# Side-chain swaps in a nanobody against EthD

The target was the ethyl tert-butyl ether degradation protein EthD from Streptomyces.

Target sequence: MARYLLAVHTRPTPGMESEYHRWYDAFHLNEVLQVPDFVAAERYSLVESDRSPVLGDTSHLAVFTVASDDIGATMSAFRDAQKSMTRPACLDADSVTLSWWRPLTNPVSPAVTGHA

Starting nanobody, numbered sequentially along the chain: DVQLVESGGGLVQAGGSLRLSCAASGFTFSDYYMYWGRQAPGKGREWVSGIEPDGSSTAYAKSVKGRFTISRDNAKNTLYLQMNNLKPEDTALYYCARPSDEPNGPDYWGQGTQVTVSS

Backbone model:
Amino acid sequence: MARYLLAVHTRPTPGMESEYHRWYDAFHLNEVLQVPDFVAAERYSLVESDRSPVLGDTSHLAVFTVASDDIGATMSAFRDAQKSMTRPACLDADSVTLSWWRPLTNPVSPAVTGHA
Amino acid sequence: DVQLVESGGGLVQAGGSLRLSCAASGFTFSDYYMYWGRQAPGKGREWVSGIEPDGSSTAYAKSVKGRFTISRDNAKNTLYLQMNNLKPEDTALYYCARPSDEPNGPDYWGQGTQVTVSS
Repeated sequence: MARYLLAVHTRPTPGMESEYHRWYDAFHLNEVLQVPDFVAAERYSLVESDRSPVLGDTSHLAVFTVASDDIGATMSAFRDAQKSMTRPACLDADSVTLSWWRPLTNPVSPAVTGHA
Repeated sequence: DVQLVESGGGLVQAGGSLRLSCAASGFTFSDYYMYWGRQAPGKGREWVSGIEPDGSSTAYAKSVKGRFTISRDNAKNTLYLQMNNLKPEDTALYYCARPSDEPNGPDYWGQGTQVTVSS
């Protein structure tokens, strides 16, 4: 079984931020998780840093964890499922960017170094 | 205070039907996505079905699609779940829920109503 990520960047329609978050969290994450091979989801907002603008509209990120033996078939199933998904007014439809990611490593953690 | 009160659970034989109700108060019901969840003994909570504020769109867990129908009556502040062709694996505590207004905030749910499906 291979792990993949689907990263989805979106933003709310201006003035509909509360509705966008409620829709995403209560409805949209769950409907996407019903697609075969989708196993988990997390959402993120941009953390402002000294390398980015302070304050202002931020992109929102949804990350779906996918466990698939045939990623091509999974991507096709997702595309088919999207055809029946609602596109609410609170989602800025022009903002949507999707990208699929394959891991290059297993997770790497800090080592405890007693001899280094 | 947000309050959600579920009713309509009970003991039913496999193949039977039940209709659950959820009475909502303490918020503007028609502004919110609502959902049903369930929790079987010894298992985590499972999202079952969700519905848009105006009732125009619904979504279902794969395990219940085609058998369960979510609906709402915004004039009565009530959420419904029609459950048909019930199976023993549908046995669980069913709760209705309203999402939090805040990211990472807790959803609101009632105490639930027990559904027990005998084979």

All structures and binding outcomes here were computed, not measured.

## Round 1

With alanine 59 to tyrosine and proline 99 to methionine, predicted binding appeared greatly diminished. The binder's Ala59 had rested against target Phe27, and its Pro99 against target Ala26. The variant had no reliable pose, and neither swap could be blamed alone. The starting design remained the current lead.

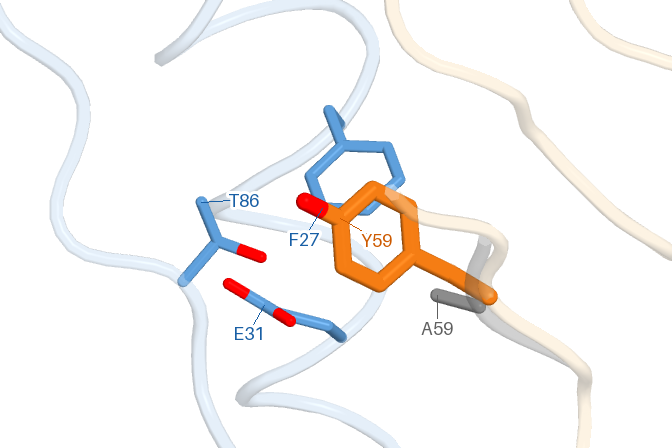
Alanine 59 to tyrosine, overlaid on the earlier pose, with the old side chain gray, the new one orange and target Phe27, Glu31 and Thr86 blue. Throughout, dashed lines are the polar contacts of just the one model drawn; the description keeps to bonds found in a majority of the models.

## Round 2

The tyrosine 32 to glutamine variant showed essentially unchanged predicted binding and was not kept. In CDR1, Tyr32 had leaned on target Arg22, which glutamine only grazed. The binder's neighbouring Tyr33 picked up contact with Arg22, perhaps compensating.

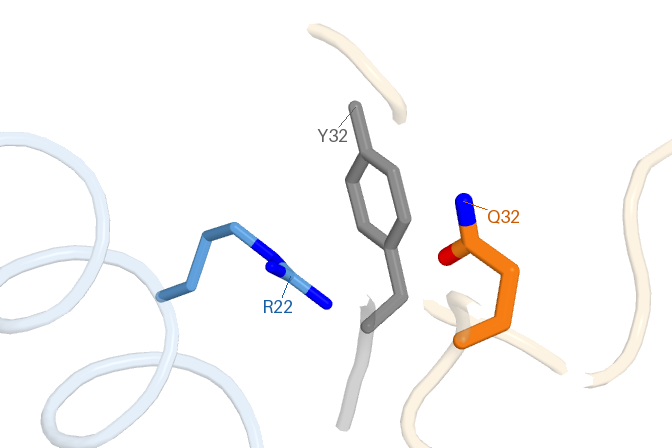
Tyrosine 32 to glutamine, beside target Arg22.

## Round 3

Glycine 50 to tyrosine left modelled affinity sharply diminished versus the current lead. Gly50, in CDR2, had lightly touched target Phe27, and the variant could not be placed confidently. There may have been no room for an aromatic ring.

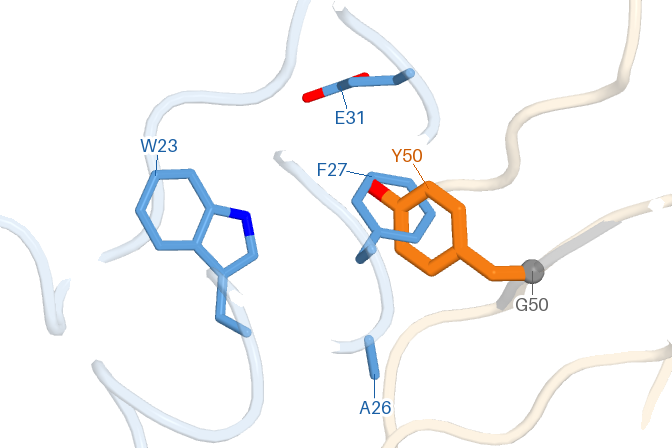
Glycine 50 to tyrosine, overlaid on the earlier pose, with target Trp23, Ala26, Phe27 and Glu31.

## Round 4

With glutamate 52 to leucine and serine 57 to glycine, predicted affinity rose above that of the current lead. In CDR2, Leu52 settled against target Phe27 and Thr86, which glutamate had scarcely reached. Gly57 gave up serine's hydrogen bond to Thr86, while binder Ala59 gained contact with target Glu31.

A hydrophobic leucine plausibly suited the aromatic ring better than a carboxylate did, though the two swaps were not separated. Both were carried forward.

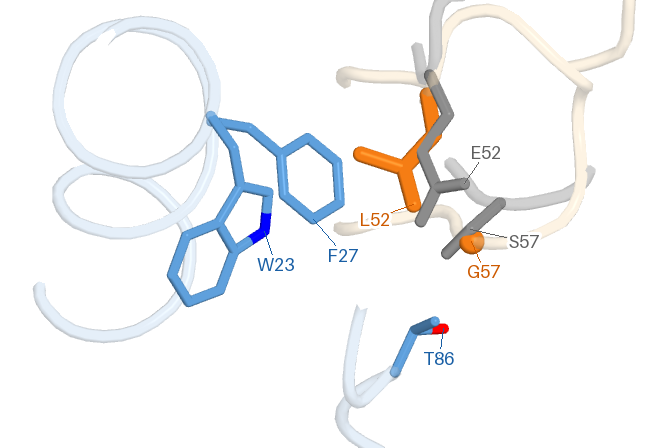
Glutamate 52 to leucine and serine 57 to glycine, with target Trp23, Phe27 and Thr86.

## Round 5

Introducing tyrosine 33 to serine gave tighter computed binding. The CDR1 tyrosine had pressed against target Phe27, whereas serine only brushed Trp23, Ala26 and Phe27. However, binder Asp31 gained a backbone hydrogen bond to target Arg22, suggesting that the smaller residue let the loop settle differently. This variant became the current lead.

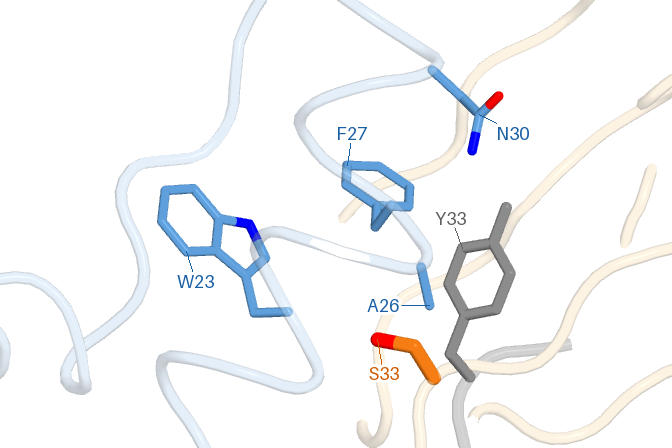
Tyrosine 33 to serine, with target Trp23, Ala26, Phe27 and Asn30.

## Round 6

For serine 56 to aspartate and proline 99 to aspartate, the model expected binding to fall steeply. Binder position 56 lost its faint touch on target Thr86. In CDR3, Asp99 kept proline's contact with target Ala26 but also lay against the negatively charged target Asp25.

Target Arg22 lost both its hydrogen bond with binder Asp31 and its salt bridge with binder Asp101. Charge repulsion was a plausible cause, though not isolated, and both swaps were dropped.

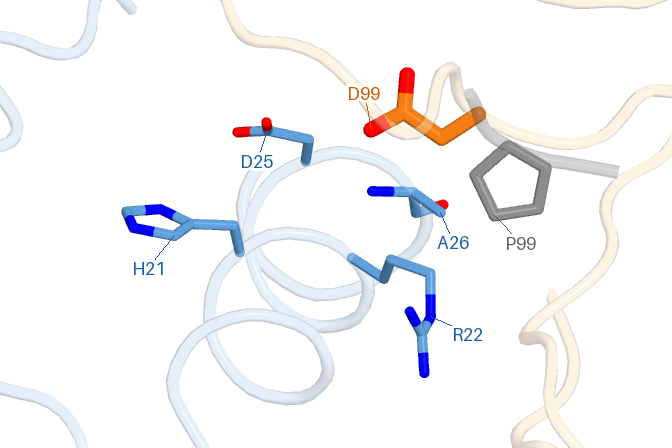
Proline 99 to aspartate, with target His21, Arg22, Asp25 and Ala26.

## Round 7

In the presence of glycine 57 to isoleucine, modelled binding appeared much diminished. Isoleucine made fuller contact with target Phe27 and Thr86 than glycine had. Yet the binder lost packing elsewhere: its Leu52 with target Thr86, its Ala59 with Glu31 and its Lys62 with Gln34. The branched side chain may have gained its place by displacing its neighbours.

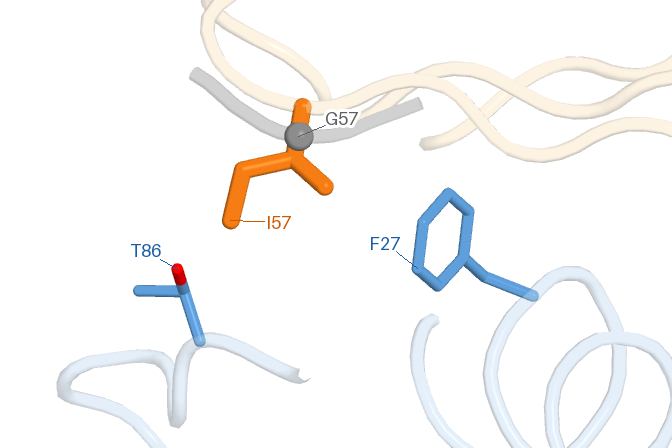
Glycine 57 to isoleucine, with target Phe27 and Thr86.

## Round 8

The alanine 59 to methionine variant showed far poorer predicted binding. Alanine had fitted against target Phe27 and Glu31, while methionine yielded no dependable pose. This suggested a space too tight for a long side chain, consistent with the tyrosine result in round 1.

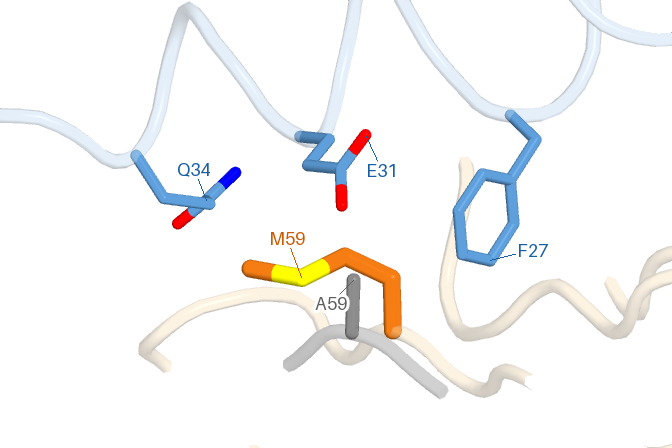
Alanine 59 to methionine, with target Phe27, Glu31 and Gln34.

## Round 9

Glycine 50 to asparagine left computed affinity greatly diminished versus the current lead. Glycine had sat just within reach of target Phe27, but the variant's placement was uncertain. As asparagine is much smaller than the tyrosine tried earlier, even moderate bulk seemed unwelcome here.

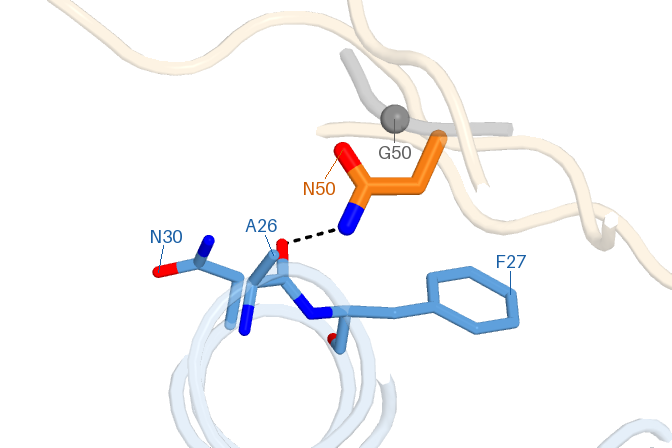
Glycine 50 to asparagine, with target Ala26, Phe27 and Asn30.

## Round 10

When tyrosine 32 to glutamine was tried again, predicted affinity sank below that of the current lead. As in round 2, packing against target Arg22 dwindled to a graze. This time binder position 33 held serine, so the tyrosine that may have compensated was gone. A swap's cost evidently depended on its surroundings.

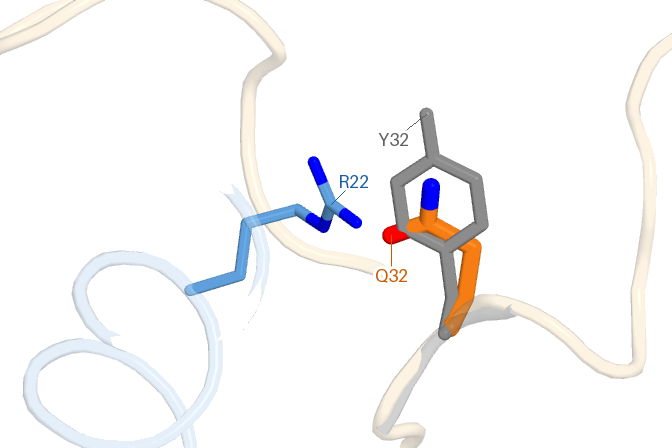
Tyrosine 32 to glutamine, beside target Arg22.

## Round 11

Introducing leucine 52 to alanine gave much looser modelled binding. Leucine had spanned target Phe27 and Thr86, and no trustworthy pose emerged for the variant. A lone methyl group was probably too short to cover that surface.

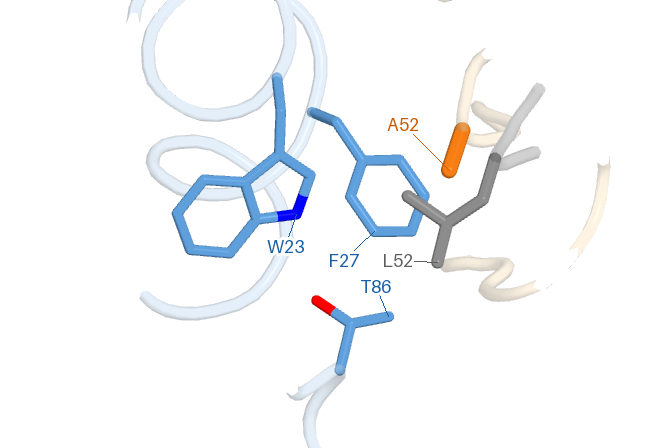
Leucine 52 to alanine, with target Trp23, Phe27 and Thr86.

## Round 12

For alanine 59 to tyrosine and proline 103 to lysine, the model expected binding to fall sharply. The binder's Ala59 had nestled against target Phe27 and Glu31, and its Pro103 had skimmed target Asp25. Without a reliable pose, contacts could not explain the loss, although round 8 made bulk at position 59 a suspect.

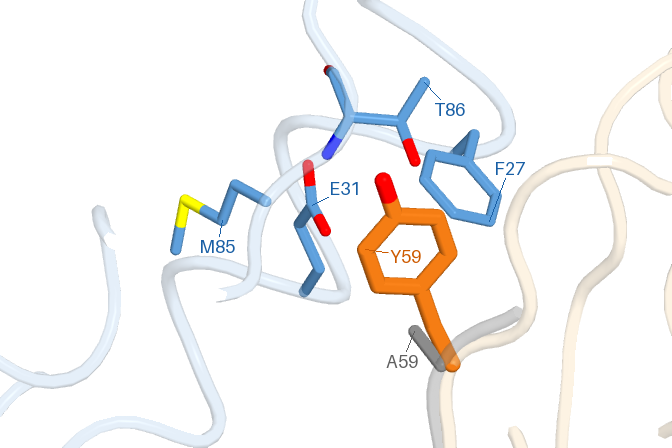
Alanine 59 to tyrosine, overlaid on the earlier pose, with target Phe27, Glu31, Met85 and Thr86.

## Round 13

In the presence of leucine 52 to arginine, predicted binding appeared severely diminished. Arginine still lay against target Phe27, reached target Pro88, and traded packing against target Thr86 for a hydrogen bond to its backbone. These contacts did not account for the drop. Partly burying a charge beside a hydrophobic ring may have cost more than they repaid.

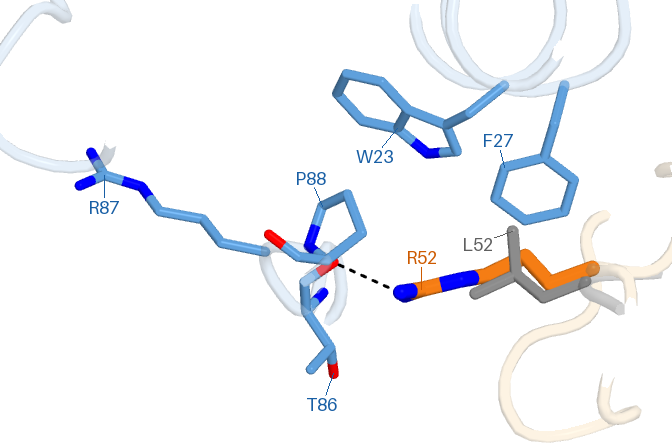
Leucine 52 to arginine, with target Phe27, Thr86, Arg87 and Pro88.

## Round 14

The variant with tyrosine 32 to glutamate and serine 100 to phenylalanine showed about the same computed binding. Glu32 kept tyrosine's packing against target Arg22 and added a salt bridge, while Phe100, like serine, hardly met that arginine.

Elsewhere, binder Trp47 gained a hydrogen bond to the backbone of target Ala26. However, the binder's Asp31 and Asp101 lost their bonds to Arg22, and its Arg98 brought a like charge close to that residue. Gains and losses apparently cancelled, and the current lead stayed.

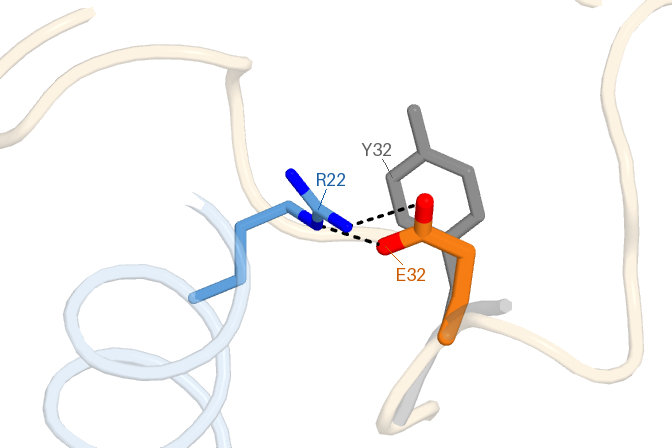
Tyrosine 32 to glutamate, beside target Arg22.

## Round 15

Asparagine 104 to glycine improved predicted affinity over the current lead. The CDR3 asparagine had made no lasting target contact, whereas Gly104 formed a backbone hydrogen bond to target Asp25. Glycine allows unusual backbone angles, which may have let the loop turn toward the target. The swap was kept.

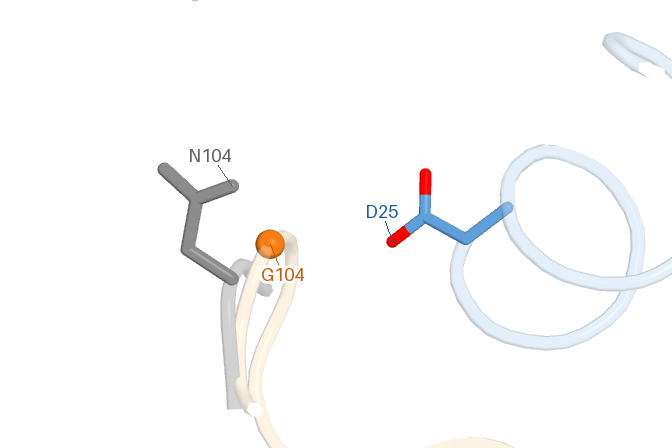
Asparagine 104 to glycine, beside target Asp25.

## Round 16

The aspartate 31 to glutamine variant's modelled affinity stayed roughly level with that of the current lead. Both residues made a backbone hydrogen bond to target Arg22, so the side chain probably mattered little. The swap was not adopted.

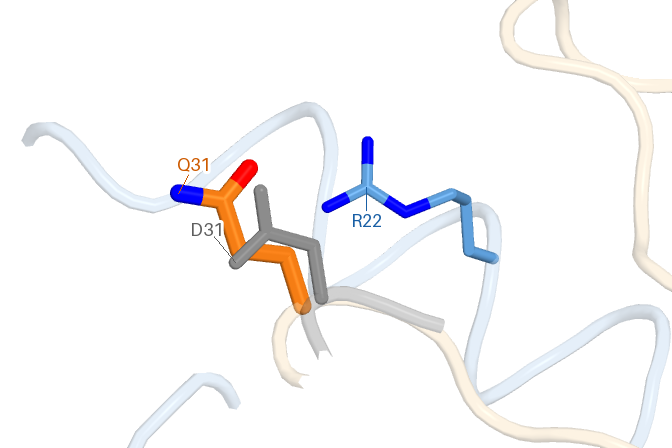
Aspartate 31 to glutamine, beside target Arg22.

## The resulting design

The best design overall came from round 15, with predicted binding far better than the start's. It carried tyrosine 33 to serine, glutamate 52 to leucine, serine 57 to glycine and asparagine 104 to glycine.

Final sequence: DVQLVESGGGLVQAGGSLRLSCAASGFTFSDYSMYWGRQAPGKGREWVSGILPDGSGTAYAKSVKGRFTISRDNAKNTLYLQMNNLKPEDTALYYCARPSDEPGGPDYWGQGTQVTVSS

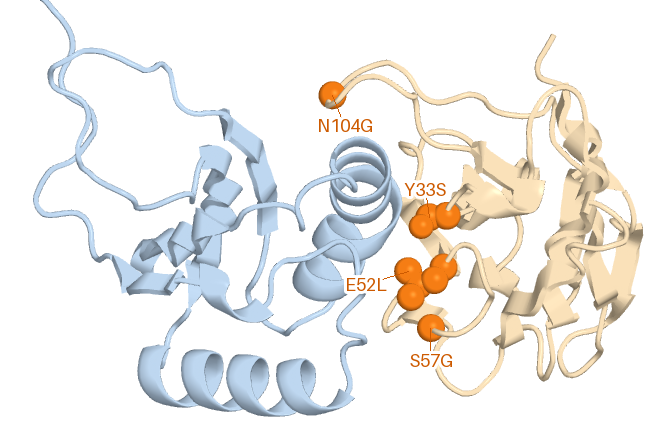
The whole final complex, with the target pale blue, the binder pale orange and side chains that differ from the start as orange spheres.

## What EthD wanted from a binder

The confidently predicted final interface followed the target's helical surface from His21 to Gln34, plus loop residue Thr86.

Around target Arg22, the predictions favored packing from binder Tyr32 and Pro99, a salt bridge from the acidic Asp101, and a backbone hydrogen bond from position 31. At target Phe27, they favored a medium-sized hydrophobic residue, Leu52, among small binder neighbours: Ser33, Gly50, Gly57 and Ala59. Near target Asp25, they favored a flexible Gly104 bonding through its backbone.

Other binder residues completed the interface. Pro103 met target His21, Tyr35 and Pro99 met Ala26, and framework Trp47 lay against Asn30 and Gln34, with Lys62 making a backbone hydrogen bond to Gln34.

The predictions disfavored added bulk at binder positions 50, 57 and 59, alanine or arginine at 52, and glutamine at 32 once Tyr33 was gone. Less certainly, they also disfavored a negative charge at binder position 99, beside target Asp25.